Side-chain replacements in a nanobody against a Spo0A homolog

The target is a stage 0 sporulation protein A homolog from Desulfosporosinus, possibly a single domain of it. The site spans a helix near the start of the chain, neighbouring loops, a strand residue and the beginning of a later helix.

Target sequence: MPSELILVVDDNAGIRGLLKEVLESKGYKVEIAQNGKEAIEKFHKCVPSVVLLDSRMPGMNGVKVAEILKAVSPELPIIMISSYSEQRDIKIAQEKGFVSYSLTKPFDINEINKLLHTFLFHEVD

Starting nanobody: QVQLVESGGGLVQAGGSLRLSCAASGYTSSISGIGWYRQAPGKERELVAGIIFEDGIIYYADSVKGRFTISRDNAKNTVYLQMNSLKPEDTAVYYCAAWVNGYELIRYWGQGTQVTVSS

Here is the predicted structure of the unmutated complex.
């Protein structure tokens, strides 16, 4: 069966690398992007099933990236990774439908695997 | 360049505890995080725990969650792996790896330390 493709967008190489290693060990295909411009380019080059997106990045912030991607792919699950101080802006983006779920740093990476199962395999209840 | 020195391995009875240390030196400002990996005979090396320094993000493999704890010294150049409730299947060579910035993550490895858990 085809593997699901996850796009990981974060300007922190450690986060990109850890997520890539963990998710690939779970059988996912992973693409990385270090900023918003690259994320949009990678999105057009591949068809990710889920995007893990850092909220605060130099240049284009994550909420703007989410808005752009959702304009093209309204059903795309976008999981935002944010700090506590960004929670209000993330809630607004969720209410507008740009963000599917938010994880606040620090978090356990195993939470991401559970979320991916929910969004990719439609596991309810 | 980055140099890593592991310590704390040894022989322990099942149910016991060990604390592994990973001390980093050299270009430590380039290190984004530290991972603890293990390799048992005839098996592939696996990541068992990791920590990202800037964001405090932590990972544990399912096989060790609740038993192993990764932590960082406030001095910022030493990472520990506290290993509790050890089982014979935890027997392996344990390696720390420095995760170094790059577009793709670059890993620098320590020499490894043997952990042997007897029943």
């Amino acid at each position: 069966m085809p593997s699901e493709l996850i796009l990981v967008v974060d300007d922190n190489a450690g986060i990109r690398g850890l997520l890539k290693e963990v998710l690939e060990s779970k059988g996912y295909k992973v693409e990385i992007a270090q900023n918003g411009k690259e994320a949009i380019e990678k999105f057009h080059k591949c068809v990710p099933s889920v995007v893990l997106l850092d909220s605060r990045m130099p240049g284009m912030n994550g909420v703007k990236v989410a808005e752009i991607l959702k304009a093209v792919s309204p059903e795309l699950p976008i999981i935002m990774i944010s700090s506590y101080s960004e929670q209000r802006d993330i809630k607004i983006a969720q209410e507008k439908g740009f963000v599917s779920y938010s994880l606040t740093k620090p978090f356990d990476i195993n939470e991401i695997n559970k979320l991916l199962h929910t969004f990719l395999f439609h596991e309810v209840d | 360049q980055v140099q890593l020195v592991e310590s704390g391995g040894g022989l322990v009875q099942a149910g016991g505890s060990l604390r592994l240390s990973c001390a980093a030196s050299g270009y430590t400002s380039s290190i984004s995080g530290i991972g603890w990996y293990r390799q048992a005979p005839g098996k592939e090396r696996e990541l068992v725990a990791g920590i990202i320094f800037e964001d405090g993000i932590i990972y544990y493999a399912d096989s060790v969650k609740g038993r192993f704890t990764i932590s960082r010294d406030n001095a910022k150049n030493t990472v520990y792996l506290q290993m509790n409730s050890l089982k014979p299947e935890d027997t392996a060579v344990y390696y720390c790896a420095a995760w170094v910035n790059g577009y793709e993550l670059i890993r620098y490895w320590g020499q490894g330390t043997q952990v042997t858990v007897s029943s």

Residues are numbered sequentially along each chain, without an antibody scheme. Every structure and outcome here is computed, and none is measured at the bench. Each mutant is made from and compared with the parent, the best design so far. Replacements are always in the binder.

Binder D55 forms a salt bridge with target K105, Y59 lies against target L18, V22 and I109, and L105 touches target G17. Do D55E, Y59D and L105F together cost any binding?

Prediction: Yes, much binding is lost. The mutant has no reliable pose. Placing a charge against a hydrophobic patch may hurt, but the three effects cannot be separated.

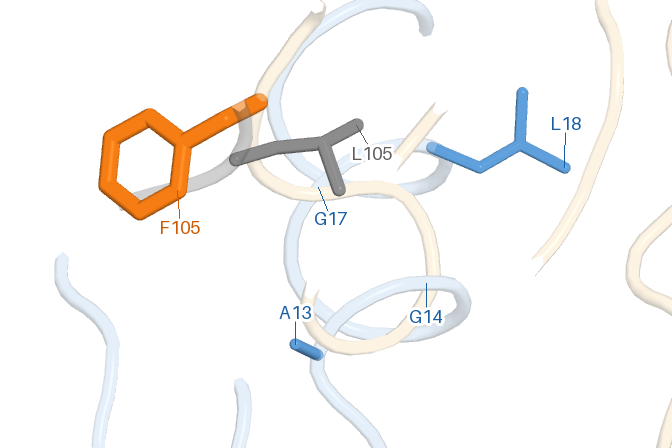
L105F overlaid on the parent's pose near target A13, G14, G17 and L18, with the old side chain gray, the new orange and the target blue. Only one of the repeated predictions is pictured each time, with dashes for its possible hydrogen bonds; the text counts only contacts that most of the models share.

In CDR3, N101 rests against target A13. What verdict would you give N101Q?

Prediction: Favourable; binding goes up. Glutamine hydrogen-bonds to the backbone of target D11 and A13, probably because its extra methylene brings the amide within reach. This mutant becomes the parent.

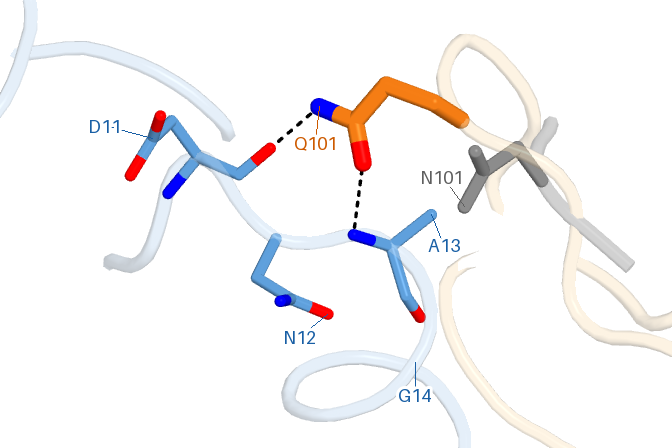
N101Q beside target D11, N12, A13 and G14.

D55 pairs with target K105, and Q101 holds those backbone bonds. Could you tell me whether D55K with Q101M improves affinity?

Prediction: No, affinity drops sharply, and no dependable pose emerges. Lysine would face another positive charge and methionine lacks the amide; either could be responsible.

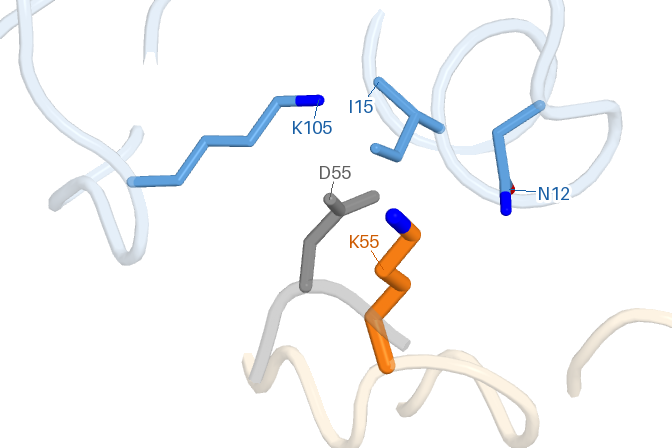
D55K near target N12, I15 and K105.

Q101V alone changes the residue bonded to target D11 and A13. Does it cost anything?

Prediction: Yes, binding is lost. Valine sits against target A13 and R16. Binder R107 gains a salt bridge to target E21, among other shifts, while W99 loses target G14 and G17. The new contacts apparently cannot make up for those and the missing hydrogen bonds.

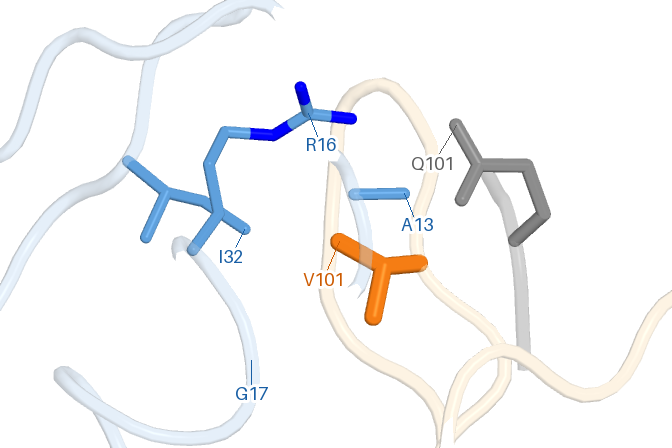
Q101V near target A13, R16, G17 and I32, with the parent overlaid on the new pose.

Alongside Q101's bonds to target D11 and A13, Y103 makes a backbone hydrogen bond with target R16. How would you judge Q101D with Y103E?

Prediction: Neutral; binding is about flat. Aspartate keeps the bond to A13, and glutamate only grazes R16. The contacts do not explain why fewer bonds cost so little. The parent stays.

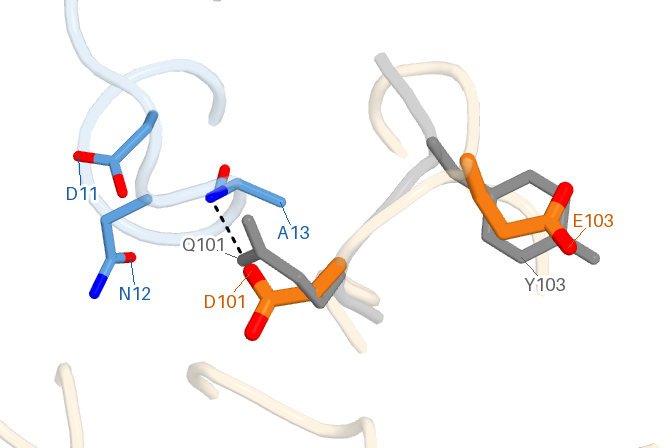
The Q101D and Y103E mutant, with target D11, N12 and A13.

In CDR2, I52 covers target G14, I15 and L18, G56 brushes target P106, and Y59 meets target L18, V22 and I109. Do I52G, G56P and Y59T improve affinity?

Prediction: No, affinity falls steeply. The pose changes, and none of the three keeps a steady contact. Shrinking two hydrophobic side chains while stiffening the loop plausibly undoes the fit.

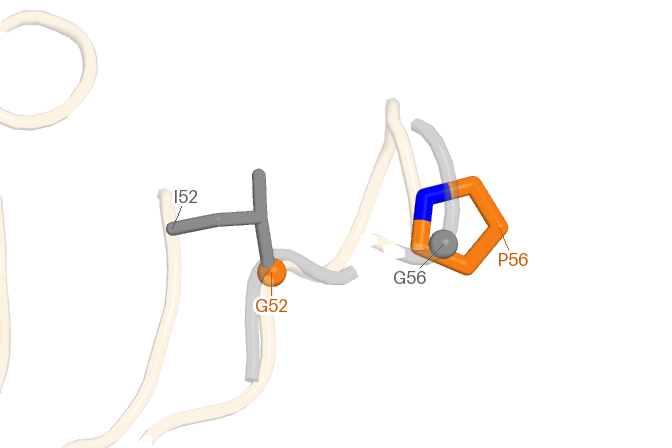
I52G and G56P, with the parent overlaid on the new pose and no target residue near enough to draw.

G56 skims target P106, and Y103 bonds through its backbone to target R16. Is there a cost to G56N with Y103P?

Prediction: No, it gains binding. Both new residues touch the target only lightly. However, binder G102 gains a backbone bond to R16 and L105 settles against target R16 and G17, while E104 leaves target I32. Proline may favour a useful CDR3 shape, though neither replacement is tested alone. Both carry forward.

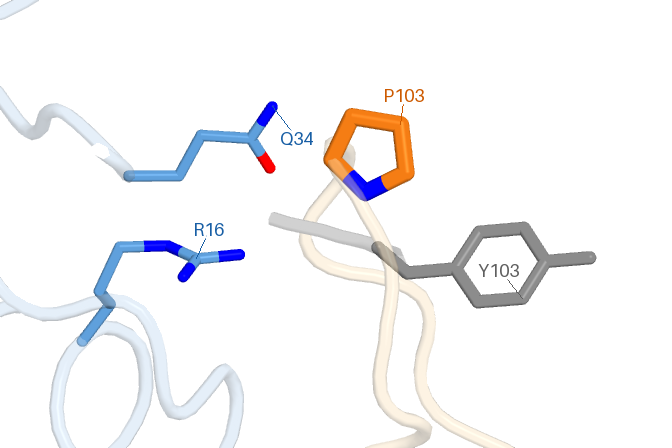
Y103P near target R16 and Q34, with the parent overlaid on the new pose.

N56 hardly reaches target P106, while Y59 spans target L18, V22 and I109. What is your verdict on N56S with Y59R?

Prediction: Strongly unfavourable; binding goes far down. Serine stays peripheral, and arginine keeps V22 and I109 but loses L18. A charged side chain on this hydrophobic patch is the likelier culprit.

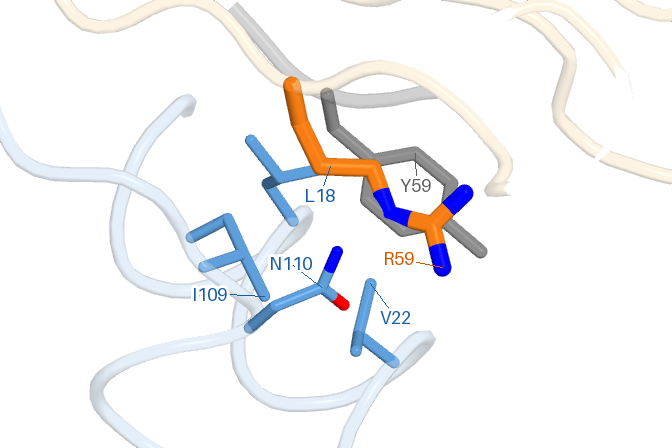
Y59R beside target L18, V22, I109 and N110.

I52 lies over target G14, I15 and L18. Would you say I52V improves affinity?

Prediction: No, affinity is roughly steady. Valine reaches the same residues, so isoleucine's extra carbon seems dispensable. The parent keeps I52.

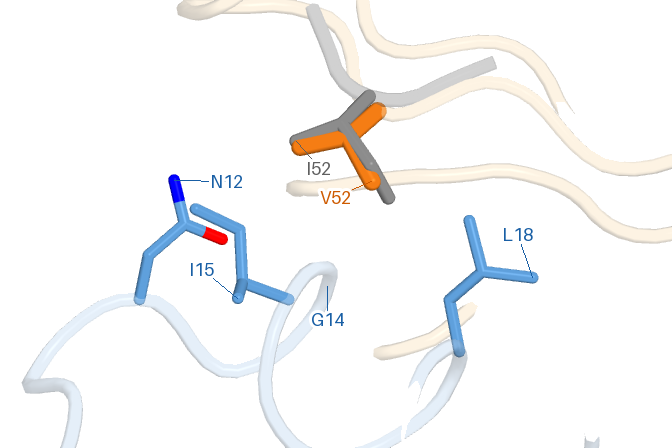
I52V near target N12, G14, I15 and L18.

In CDR1, S32 hydrogen-bonds to the backbone of target G14. Does S32L cost any binding?

Prediction: Yes, binding weakens. Leucine touches target A13 and G14 but cannot make that bond. Binder W99 also loses target G14 and G17, and Q101 loses its bond to A13, suggesting that the added bulk displaces its neighbours.

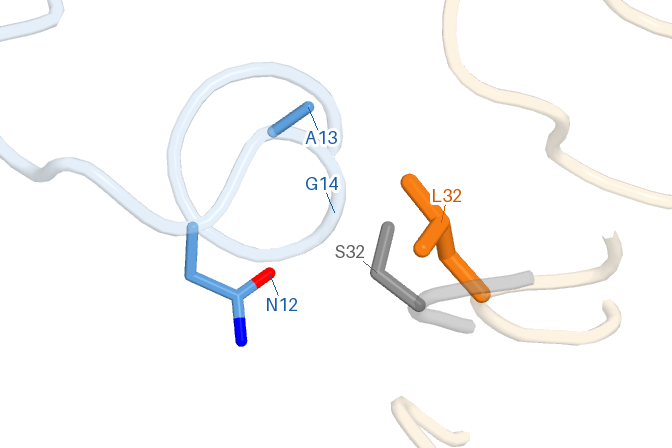
S32L beside target N12, A13 and G14.

S32 bonds to target G14, and D55 pairs with target K105. How would you rate S32Y with D55G?

Prediction: Very unfavourable; binding drops heavily, with no trustworthy pose. Crowding at 32 would agree with the leucine result, but glycine also rules out the salt bridge.

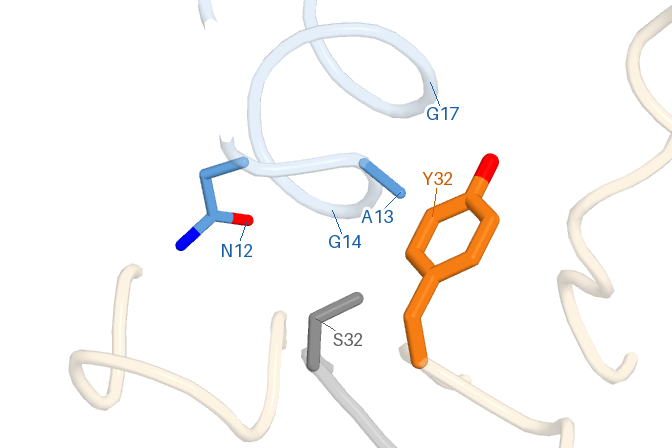
S32Y near target N12, A13, G14 and G17.

I57 nestles among target I15, P106, F107 and I109. Can you tell me whether I57Y improves affinity?

Prediction: No, affinity drops. Tyrosine gains target L18 and a hydrogen bond to the F107 backbone, but gives up I15 and I109. The branched aliphatic shape probably fits this hollow better than a ring.

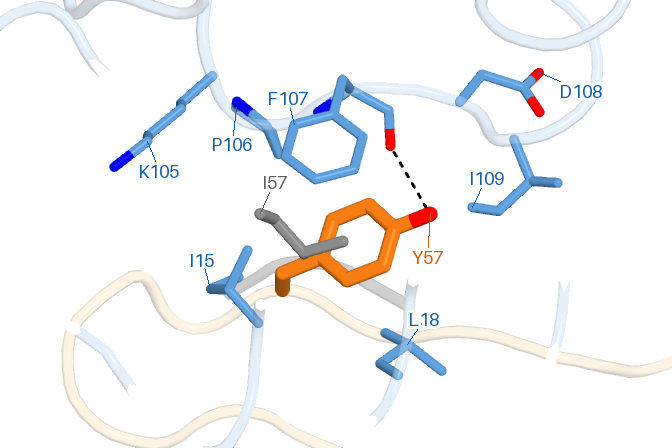
I57Y among target I15, L18, P106, F107 and I109.

I52 covers target G14, I15 and L18, D55 pairs with target K105, and Q101 engages target D11, N12 and A13. Do I52V, D55N and Q101L cost anything?

Prediction: Yes, a great deal of binding is lost, and the pose is uncertain. Since I52V alone is neutral, suspicion falls on removing the charge at 55, the amide at 101, or both.

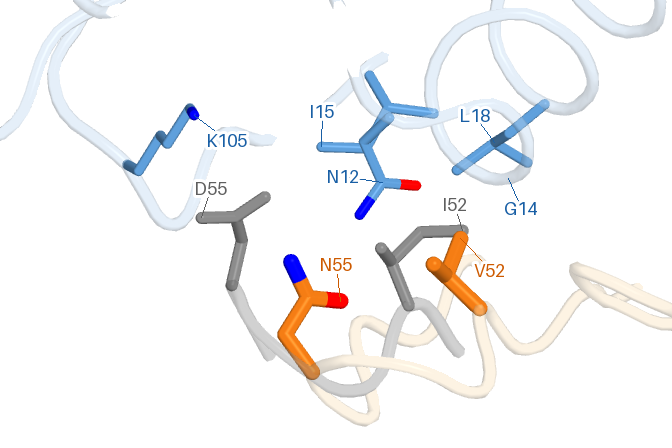
I52V and D55N near target G14, I15, L18 and K105.

Y59 contacts target L18, V22 and I109, G102 makes a backbone bond to target R16, and L105 touches target R16, G17, K20 and I32. What verdict suits Y59W, G102L and L105I?

Prediction: Strongly unfavourable; binding falls a long way. Tryptophan keeps tyrosine's partners, but L102 has no lasting contact and I105 retains only R16 and I32. This points toward a disturbed CDR3, without clearing tryptophan.

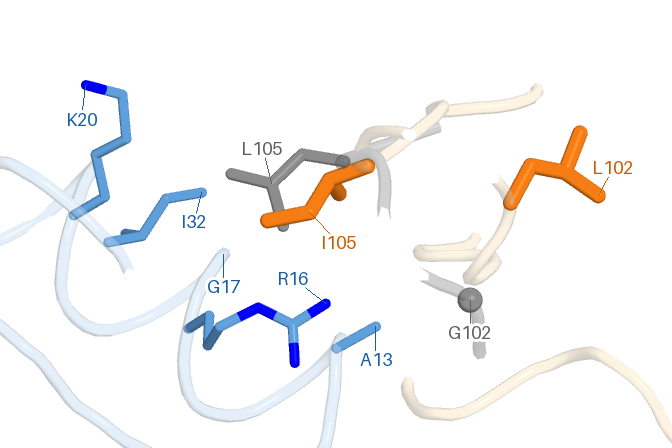
L105I and G102L near target R16, G17, K20 and I32.

I52 rests on target G14, I15 and L18, I106 makes no regular contact, and R107 forms a salt bridge with target E21. Do I52V, I106K and R107K improve affinity?

Prediction: Yes, affinity improves. Their own contacts are unchanged. Binder P103 gains a backbone bond to target Q34 and L105 gains target A13, while G102 and L105 both lose R16. Because I52V alone is neutral, the lysines may help by resettling CDR3, but neither can be credited individually. This mutant is the new parent.

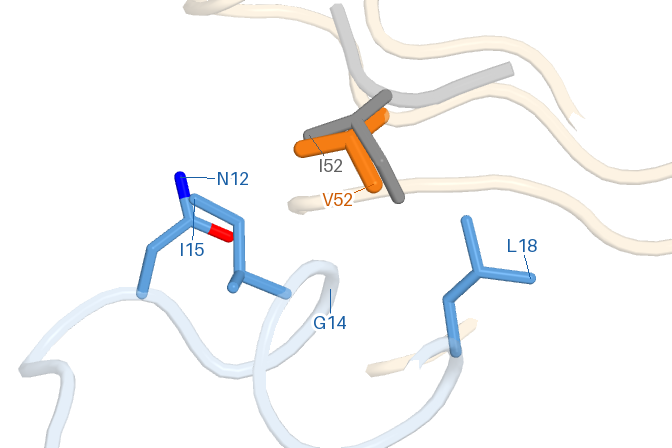
I52V beside target N12, G14, I15 and L18.

Y59 still lies across target L18, V22 and I109. Does Y59E cost any binding?

Prediction: Yes, binding declines. Glutamate keeps L18 and I109, loses V22 and comes close to target D108. Reduced hydrophobic cover and repulsion between the acids are both plausible causes.

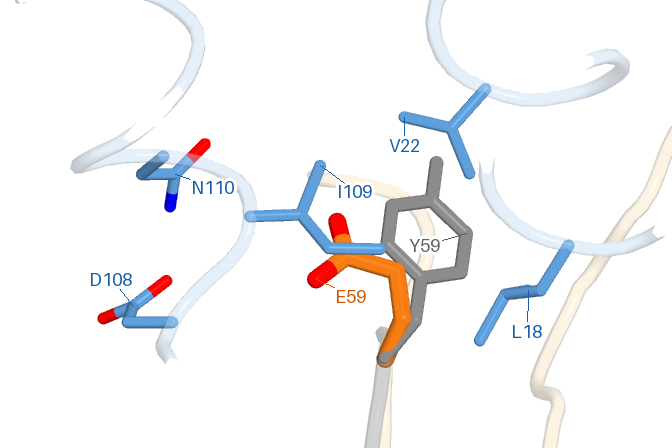
Y59E near target L18, V22, D108 and I109.

What verdict would you give Y59M, at that same patch of target L18, V22 and I109?

Prediction: Unfavourable; binding goes down. Methionine reaches all three, but binder V52 loses L18. A flexible chain may support the surrounding packing less well than tyrosine's ring.

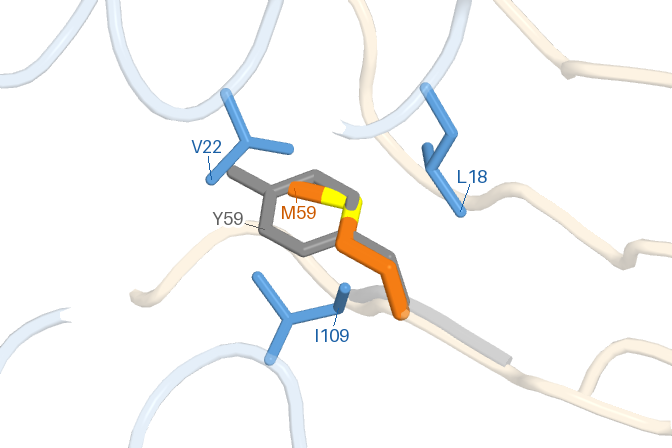
Y59M beside target L18, V22 and I109.

The best design overall carries I52V, G56N, N101Q, Y103P, I106K and R107K. It is predicted to bind far better than the starting nanobody, with a confidently modelled interface.

Final sequence: QVQLVESGGGLVQAGGSLRLSCAASGYTSSISGIGWYRQAPGKERELVAGIVFEDNIIYYADSVKGRFTISRDNAKNTVYLQMNSLKPEDTAVYYCAAWVQGPELKKYWGQGTQVTVSS

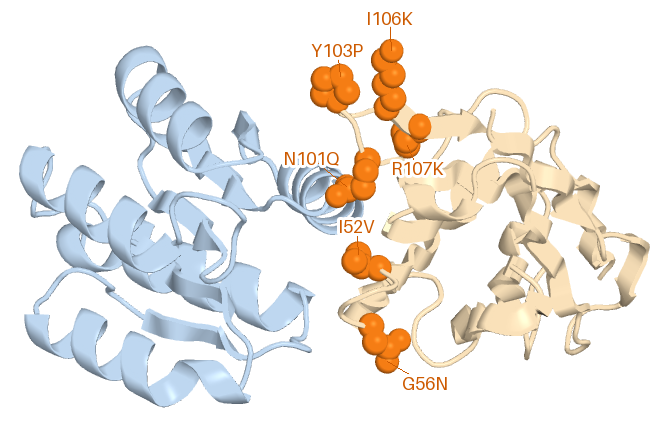
The final complex, with the target pale blue, the binder pale orange and side chains that differ from the start as orange spheres.

The predictions favour a binder that covers the target's hydrophobic patch of I15, L18, V22 and I109 with well-fitted side chains: valine or isoleucine at 52, isoleucine at 57 and tyrosine at 59. Binder W99 and L105 extend that cover along the target helix around G17.

Around this core, they favour glutamine at 101 for the target backbone at D11 and A13, and serine at 32 for that of G14. Binder Y37 and a positive residue at 107 engage target E21. Aspartate at 55 faces target K105, and every mutant replacing it fares far worse, though each carries other changes. Proline at 103 is favoured in combination with N56.

The predictions argue against bulk at 32, tyrosine at 57, charge or methionine at 59, and hydrophobic side chains at 101. Replacing G102 and L105 together also looks risky, on less direct evidence.